Editing a minibinder against a pyridoxamine 5'-phosphate oxidase family protein

The target is a pyridoxamine 5'-phosphate oxidase family protein from Amnibacterium sp., or possibly one domain of it. All structures and outcomes come from modelling, and none has been checked by experiment.

Target sequence: MTMTTTTDHVEHLDEAECWHRLLGAQVGRLAFDGRHAVSIVPLNYVVRGHSLLFRTVSDADLLTPQRRPVAFEIDGWSSRTAWSVVAQGDLNPDPDPDVLAREAEIGLAPWAPDDRGPRSTVVELVVRTVSGRSFPRHPRSDVPWYW

Starting binder, 72 residues: MRLIVKDESGRVVATLEGESILEDYARVYQEYKEAGKPYYVTLYSDKGEVLALEVPGSAFTPETLAYIKARY

The predicted pose of the binder on its target:
Amino acid sequence: MTMTTTTDHVEHLDEAECWHRLLGAQVGRLAFDGRHAVSIVPLNYVVRGHSLLFRTVSDADLLTPQRRPVAFEIDGWSSRTAWSVVAQGDLNPDPDPDVLAREAEIGLAPWAPDDRGPRSTVVELVVRTVSGRSFPRHPRSDVPWYW
Amino acid sequence: MRLIVKDESGRVVATLEGESILEDYARVYQEYKEAGKPYYVTLYSDKGEVLALEVPGSAFTPETLAYIKARY
């Protein structure tokens, strides 16, 4: 009999475990419907309430006057497990004024901190749902997980 | 690491820091959970960076704090 401390298959993370992981990471990947195809961009983020805050430069694809549905993904691993979390919700281009007043303390930097003008803005993902998965990782595997 | 607890009205009701921060937060968490009272957590790193901003206490458990602290 194989005795394992957890299932040897995929486990679904509950909501609290998903937020636990979101609070412990610093960067993820935002997926949204771009002009020609689904786009994915990496973003630094901070959790506020049940929202995720991003700072981005004036990249027009991500910014729109209407709320729109998006997904945000993070993942991680240890020697024994791998996991991922997806937050789904709507981008809100108008963050709370309290957030804007505290931008310097929040310390959000654009992922690609570059060379385009200094104008950046804070965008809020209002999270409707979180879901996640955790599964065993073979200790002697040299193949990294894709996520 | 410094943790600020605000009540529903936005009043700061606790500021936690130091080596006992995990134990202190566990007491706050349990107290508010038993009372059924909402509260909000803001967490700063030792360098003053915001790690979590006004997160509901129900979503910020003592295990969450331990996880973050182990990474910082």

The binder's fourth strand lies along a target strand, with binder L53 and E54 making backbone hydrogen bonds at target V47 and G49. The following loop and the second helix rest on the target helix bearing H20, L23 and G24. Each mutant is compared with the parent sequence, meaning the best design so far.

1. The first mutant combines V55S and Y67R. Loop residue V55 rests on target V47, and Y67, in the second helix, on target H20 and G24. Computed binding goes down sharply, and the complex cannot be modelled with confidence. Both edits make a contact surface more polar, and either may be responsible.

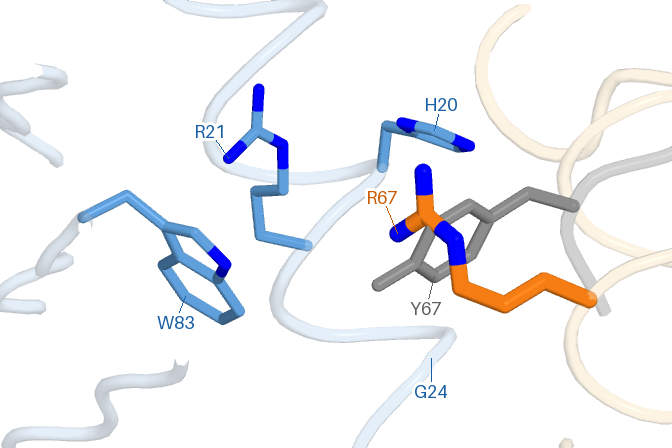
Binder edit Y67R near target H20, R21, G24 and W83, with the old side chain gray, the new one orange and target residues blue. In every panel, a dashed line is a polar contact in that particular model; the text follows the consensus of the predictions, so the two can differ.

2. A52Q and A59E replace two alanines: strand residue A52 grazes target L23 and V47, and loop residue A59 grazes target W19, L23 and H50. Computed binding goes down steeply, leaving no reliable placement. Longer polar side chains may fit poorly beside these largely nonpolar neighbours.

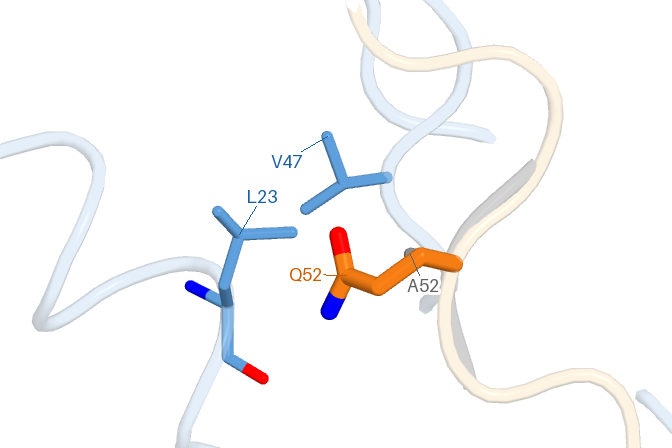
Binder edit A52Q, overlaid on the parent's pose, with target L23 and V47.

3. E49G and E54V remove two loop glutamates. E49 brushes target E105, while the E54 backbone bonds to target G49. Computed binding goes far down, and the binder's position becomes uncertain. Glycine may loosen its loop, or valine may suit the nearby target arginines less well than an acid.

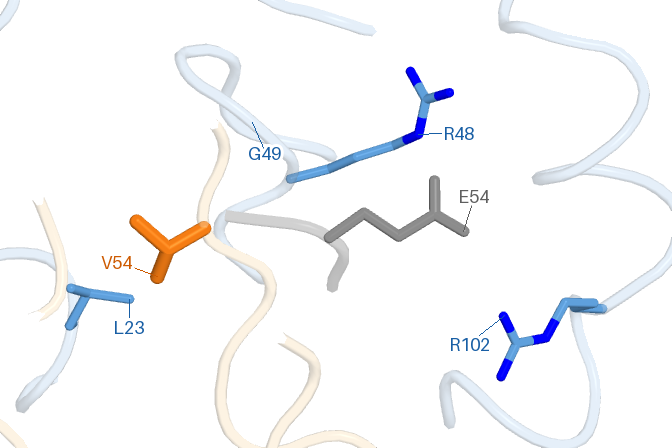
Binder edit E54V, overlaid on the parent's pose, with target L23, R48, G49 and R102.

4. Next come L53I and A59P. Binder L53 pairs with the backbone of target V47 and G49 and packs against target R48 and I106; A59 lightly meets target W19, L23 and H50. Computed binding goes down heavily, with no dependable model. Isoleucine branches nearer the backbone and proline restricts the loop, so either could disturb the fit.

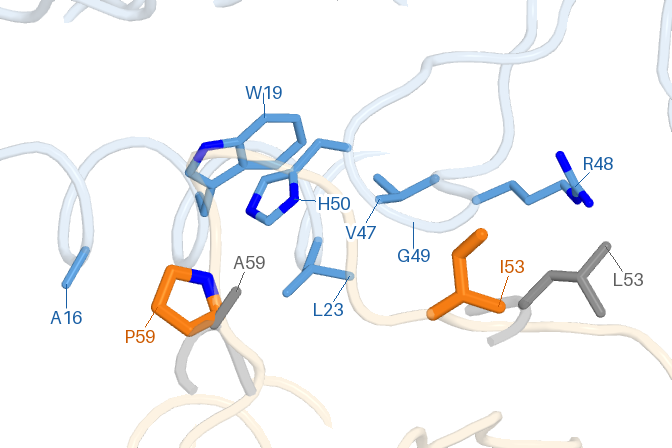
Binder edits L53I and A59P, overlaid on the parent's pose, with target A16, W19, L23, V47, R48, G49 and H50.

5. P56H alters the loop proline lying against target G49 and H50, and Y67S shortens the side chain over target H20 and G24. Computed binding goes down sharply, and no convincing complex emerges. Lost loop rigidity and lost ring packing are both plausible causes.

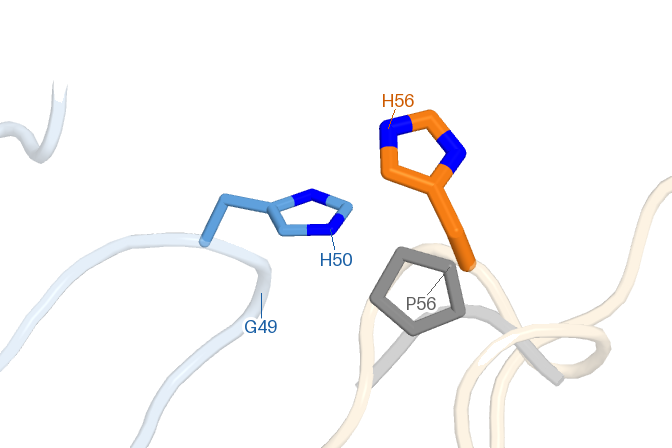
Binder edit P56H, overlaid on the parent's pose, with target G49 and H50.

6. V50P changes a loop valine that packs against target I106. Computed binding goes up, and this mutant becomes the parent sequence. The proline only skims target V46 and E105, but binder L53 now packs on target V46 and binder E54 forms a salt bridge with target R48. Proline probably helps indirectly, by shaping the loop that leads into the pairing strand.

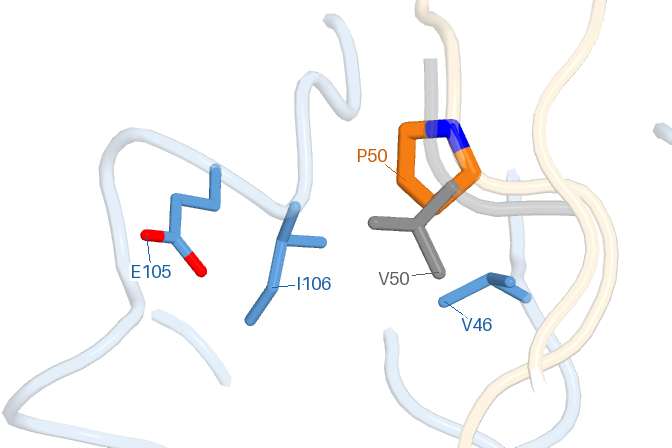
Binder edit V50P with target V46, E105 and I106.

7. P56Y is paired with F60L. In this loop, P56 meets target G49 and H50, and F60 covers target L23. Computed binding goes a long way down, without a trustworthy arrangement of the chains. Tyrosine may be too bulky for the proline's place, or leucine may cover less than the aromatic ring.

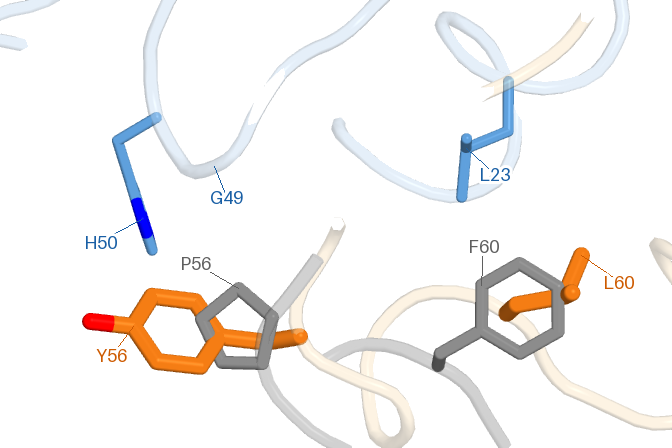
Binder edits P56Y and F60L with target L23, G49 and H50.

8. L53F enlarges the strand residue packed against target V46 and R48, while T64S trims a helix residue that hydrogen-bonds to target H20 and lies against H20 and L23. Computed binding goes down sharply, and the docking is unresolved. Crowding by phenylalanine or loss of threonine's methyl group could account for it.

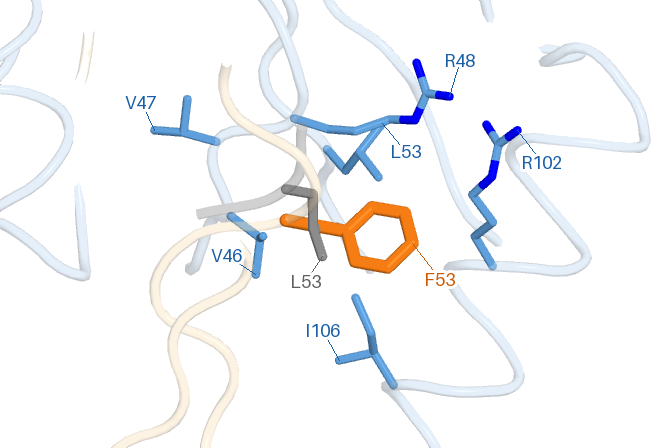
Binder edit L53F with target V46, V47, R48, L53, R102 and I106.

9. Y67R now appears alone, replacing the ring on target H20 and G24. Computed binding goes down. The arginine sits close to target R21, so the likely cost is repulsion between positive charges, together with the lost ring packing.

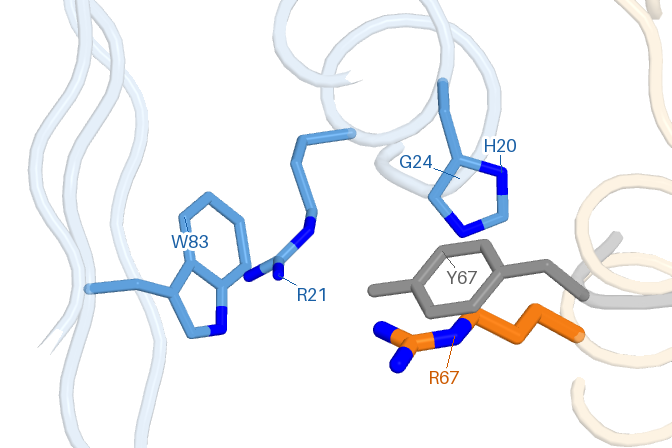
Binder edit Y67R with target H20, R21, G24 and W83.

10. This mutant carries L53P and E63R. Binder L53 makes the backbone bonds to target V47 and G49, and helix residue E63 leans on target H20. Computed binding goes down steeply, with no credible pose. Proline lacks the backbone NH used in strand pairing, making it the likelier cause, though it is not isolated.

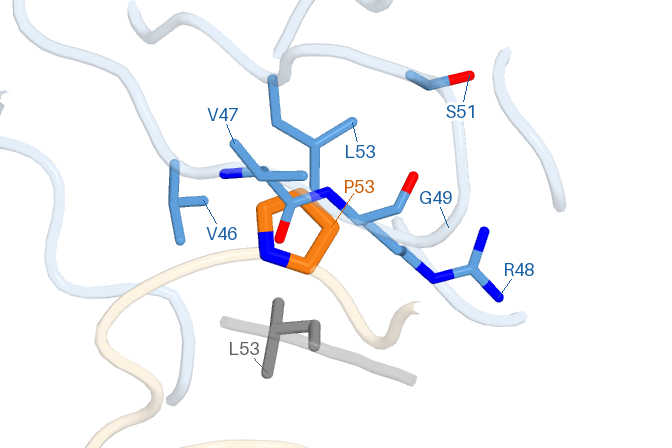
Binder edit L53P, overlaid on the parent's pose, with target V46, V47, R48, G49, S51 and L53.

11. E54D shortens the acid that bridges target R48 and R102, and I68L reshapes a helix residue on target L23. Computed binding goes down. L68 keeps its contact, and D54 bonds to the target G49 backbone and pairs with R102, but no longer with R48. Binder L53 also leaves target V46, and binder R71 loses a hydrogen bond to the target G24 backbone. Aspartate's shorter reach may contribute.

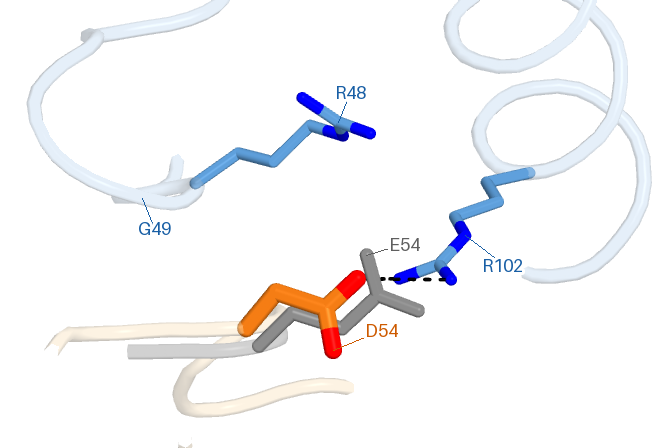
Binder edit E54D with target R48, G49 and R102.

12. P50E and A52D introduce acids where P50 skims target V46 and E105 and A52 skims target L23, V46 and V47. Computed binding goes far down, and the model cannot settle the binder's position. Aspartate may be stranded among nonpolar groups, while glutamate gives up proline's rigidity and could repel target E105.

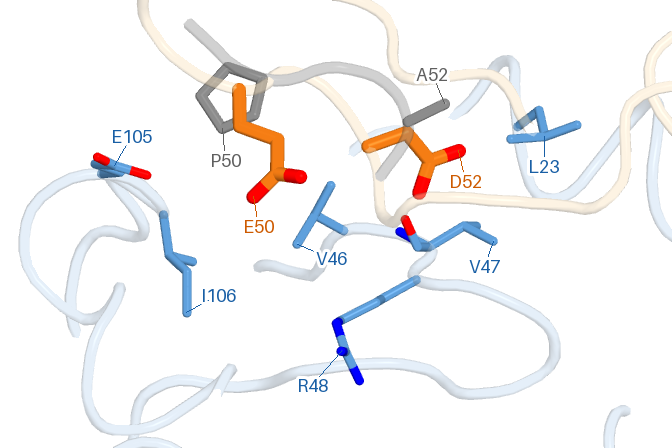
Binder edits A52D and P50E, overlaid on the parent's pose, with target L23, V46, V47, R48, E105 and I106.

13. P56W alone replaces the proline against target G49 and H50. Computed binding goes down. Tryptophan keeps those contacts and adds target W19, but the binder loses both E54's salt bridge to target R48 and R71's bond to target G24. A large ring here probably shifts the binder, consistent with the histidine and tyrosine mutants.

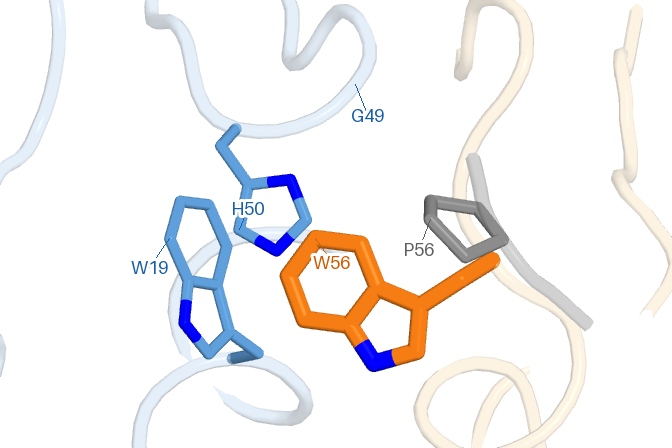
Binder edit P56W with target W19, G49 and H50.

14. L51T changes a strand residue in slight contact with target L23 and V46. Y72E replaces the terminal tyrosine, which packs against and hydrogen-bonds to target Q26. Computed binding goes down, and the predicted placement is too uncertain for contacts to explain why.

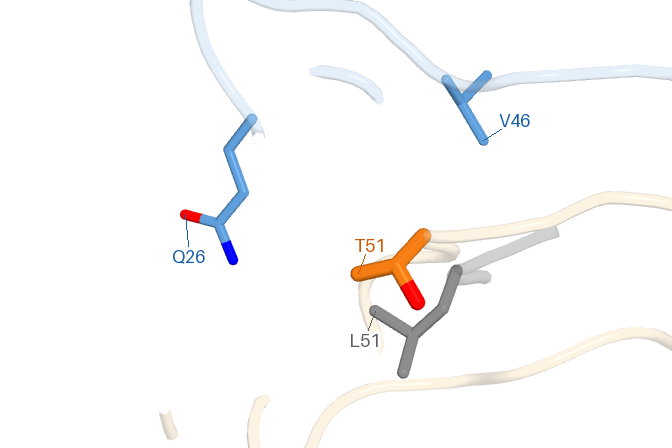
Binder edit L51T with target Q26 and V46.

15. A59S adds a hydroxyl where alanine grazes target L23, and Y72N replaces the tyrosine bonded to target Q26. Computed binding goes up, so both edits enter the parent sequence. S59 hydrogen-bonds to target H50, while N72 hardly reaches Q26. Serine seems small enough to add a bond without crowding, but this mutant cannot divide the credit.

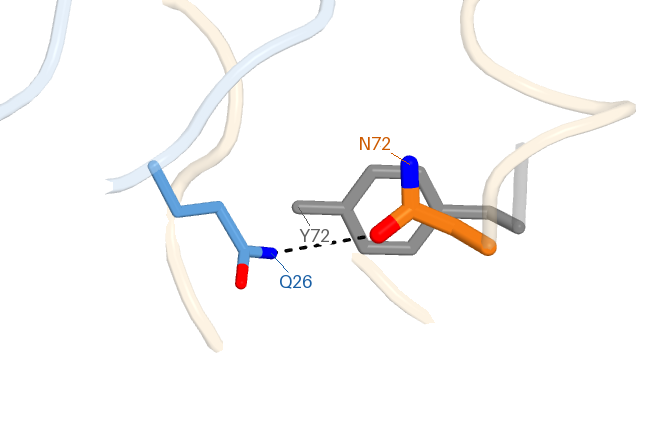
Binder edit Y72N with target Q26.

16. T64V and I68M alter helix residues that both press on target L23, with T64 also bonded to target H20. Computed binding goes down sharply. V64 packs on H20 and L23 without the hydrogen bond, and M68 makes only glancing contact with L23. These losses probably outweigh new packing between binder V55 and target V47.

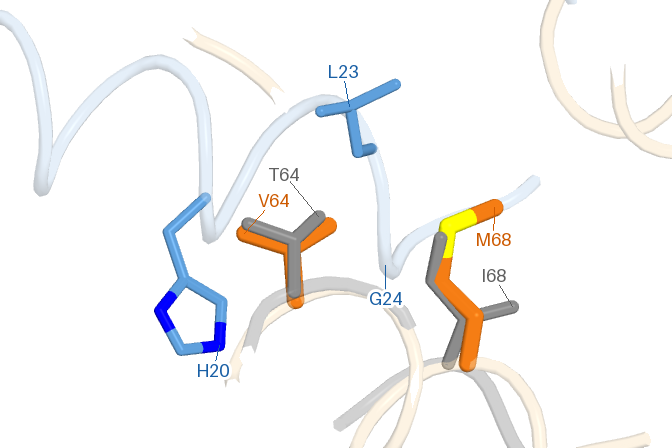
Binder edits T64V and I68M with target H20, L23 and G24.

17. N72Y restores tyrosine where asparagine just brushes target Q26. Computed binding goes down. The packing and hydrogen bond with Q26 return, while binder L53 loses target V46. Asparagine is thus preferred in this background, although the contacts do not clearly say why.

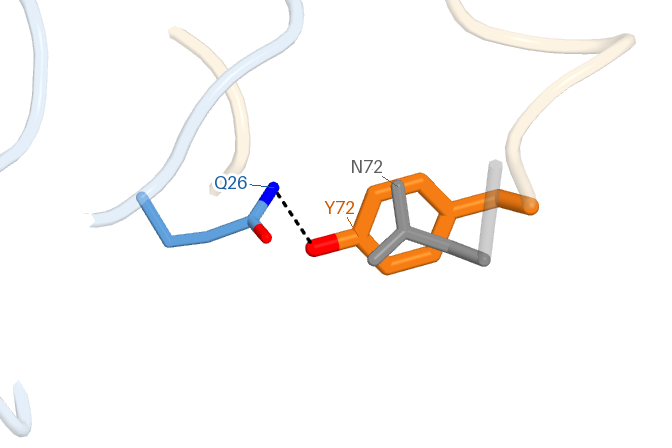
Binder edit N72Y with target Q26.

18. L53E puts a charge on the strand residue packed against target V46, R48 and I106, and R71S shortens a helix residue that grazes target G24. Computed binding goes down steeply, with no reliable complex. Burying an acid in the leucine's place is the more probable cause, though R71S may contribute.

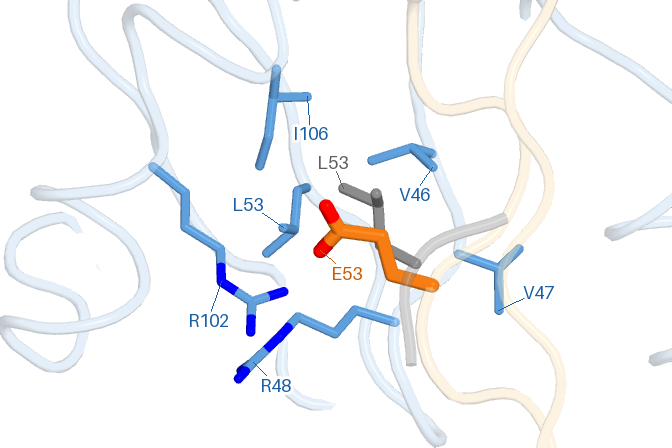
Binder edit L53E with target V46, V47, R48, L53, R102 and I106.

19. E63R and Y67H change the second helix, where E63 lightly touches target H20 and Y67 lies over target H20, R21 and G24. Computed binding goes up, and both edits are kept. R63 forms a salt bridge with target E17, and both new residues pack on H20. Binder V55 gains target L23 and V47 and binder S59 gains target W19, while binder L53 leaves target V46. The salt bridge may offset R63's closeness to target R21, but neither edit is tested alone.

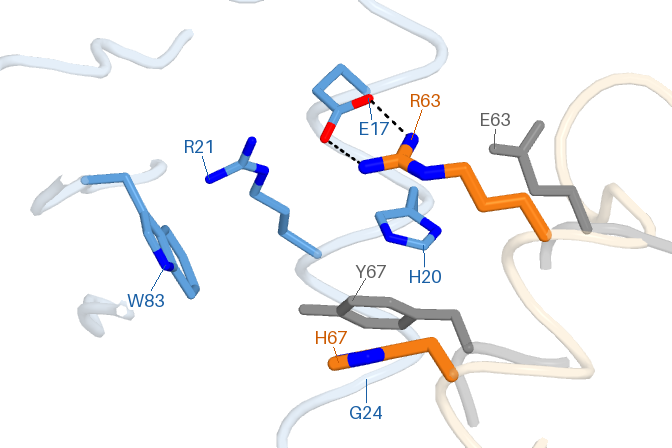
Binder edits Y67H and E63R with target E17, H20, R21, G24 and W83.

The best design carries V50P, A59S, E63R, Y67H and Y72N. Its computed binding is far above that of the start, and its interface is predicted with confidence.

Final sequence: MRLIVKDESGRVVATLEGESILEDYARVYQEYKEAGKPYYVTLYSDKGEPLALEVPGSSFTPRTLAHIKARN

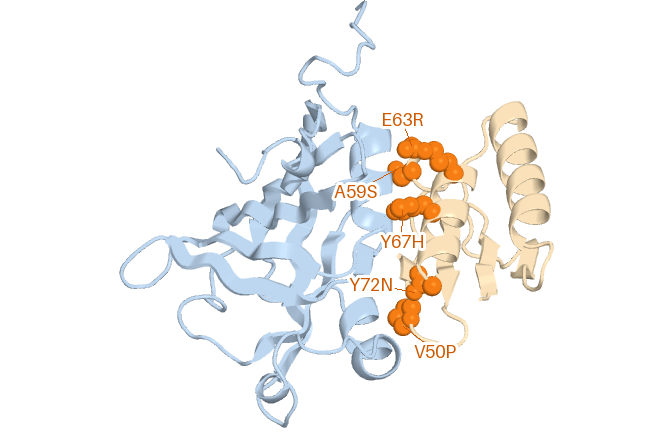
The final complex, with the target pale blue, the binder pale orange and side chains that differ from the start shown as orange spheres.

The predictions favor a binder that pairs a strand with target V47 and G49 and covers target L23 with nonpolar side chains, here binder V55, F60 and I68. Along that strand and its loops, they favor proline at binder 50 and 56, alanine at 52, leucine at 53, and glutamate at 54 facing target R102. Beside target H20 and H50, they favor small hydrogen-bonding residues, T64 and S59, with the pair R63 and H67 covering H20 and R63 reaching target E17. Asparagine is preferred to tyrosine at binder 72.

The predictions disfavor tryptophan at binder 56 and arginine at 67, near target R21. On the weaker evidence of paired edits, they also argue against replacing binder L53, putting long or charged side chains at 52, or removing the hydroxyl at 64.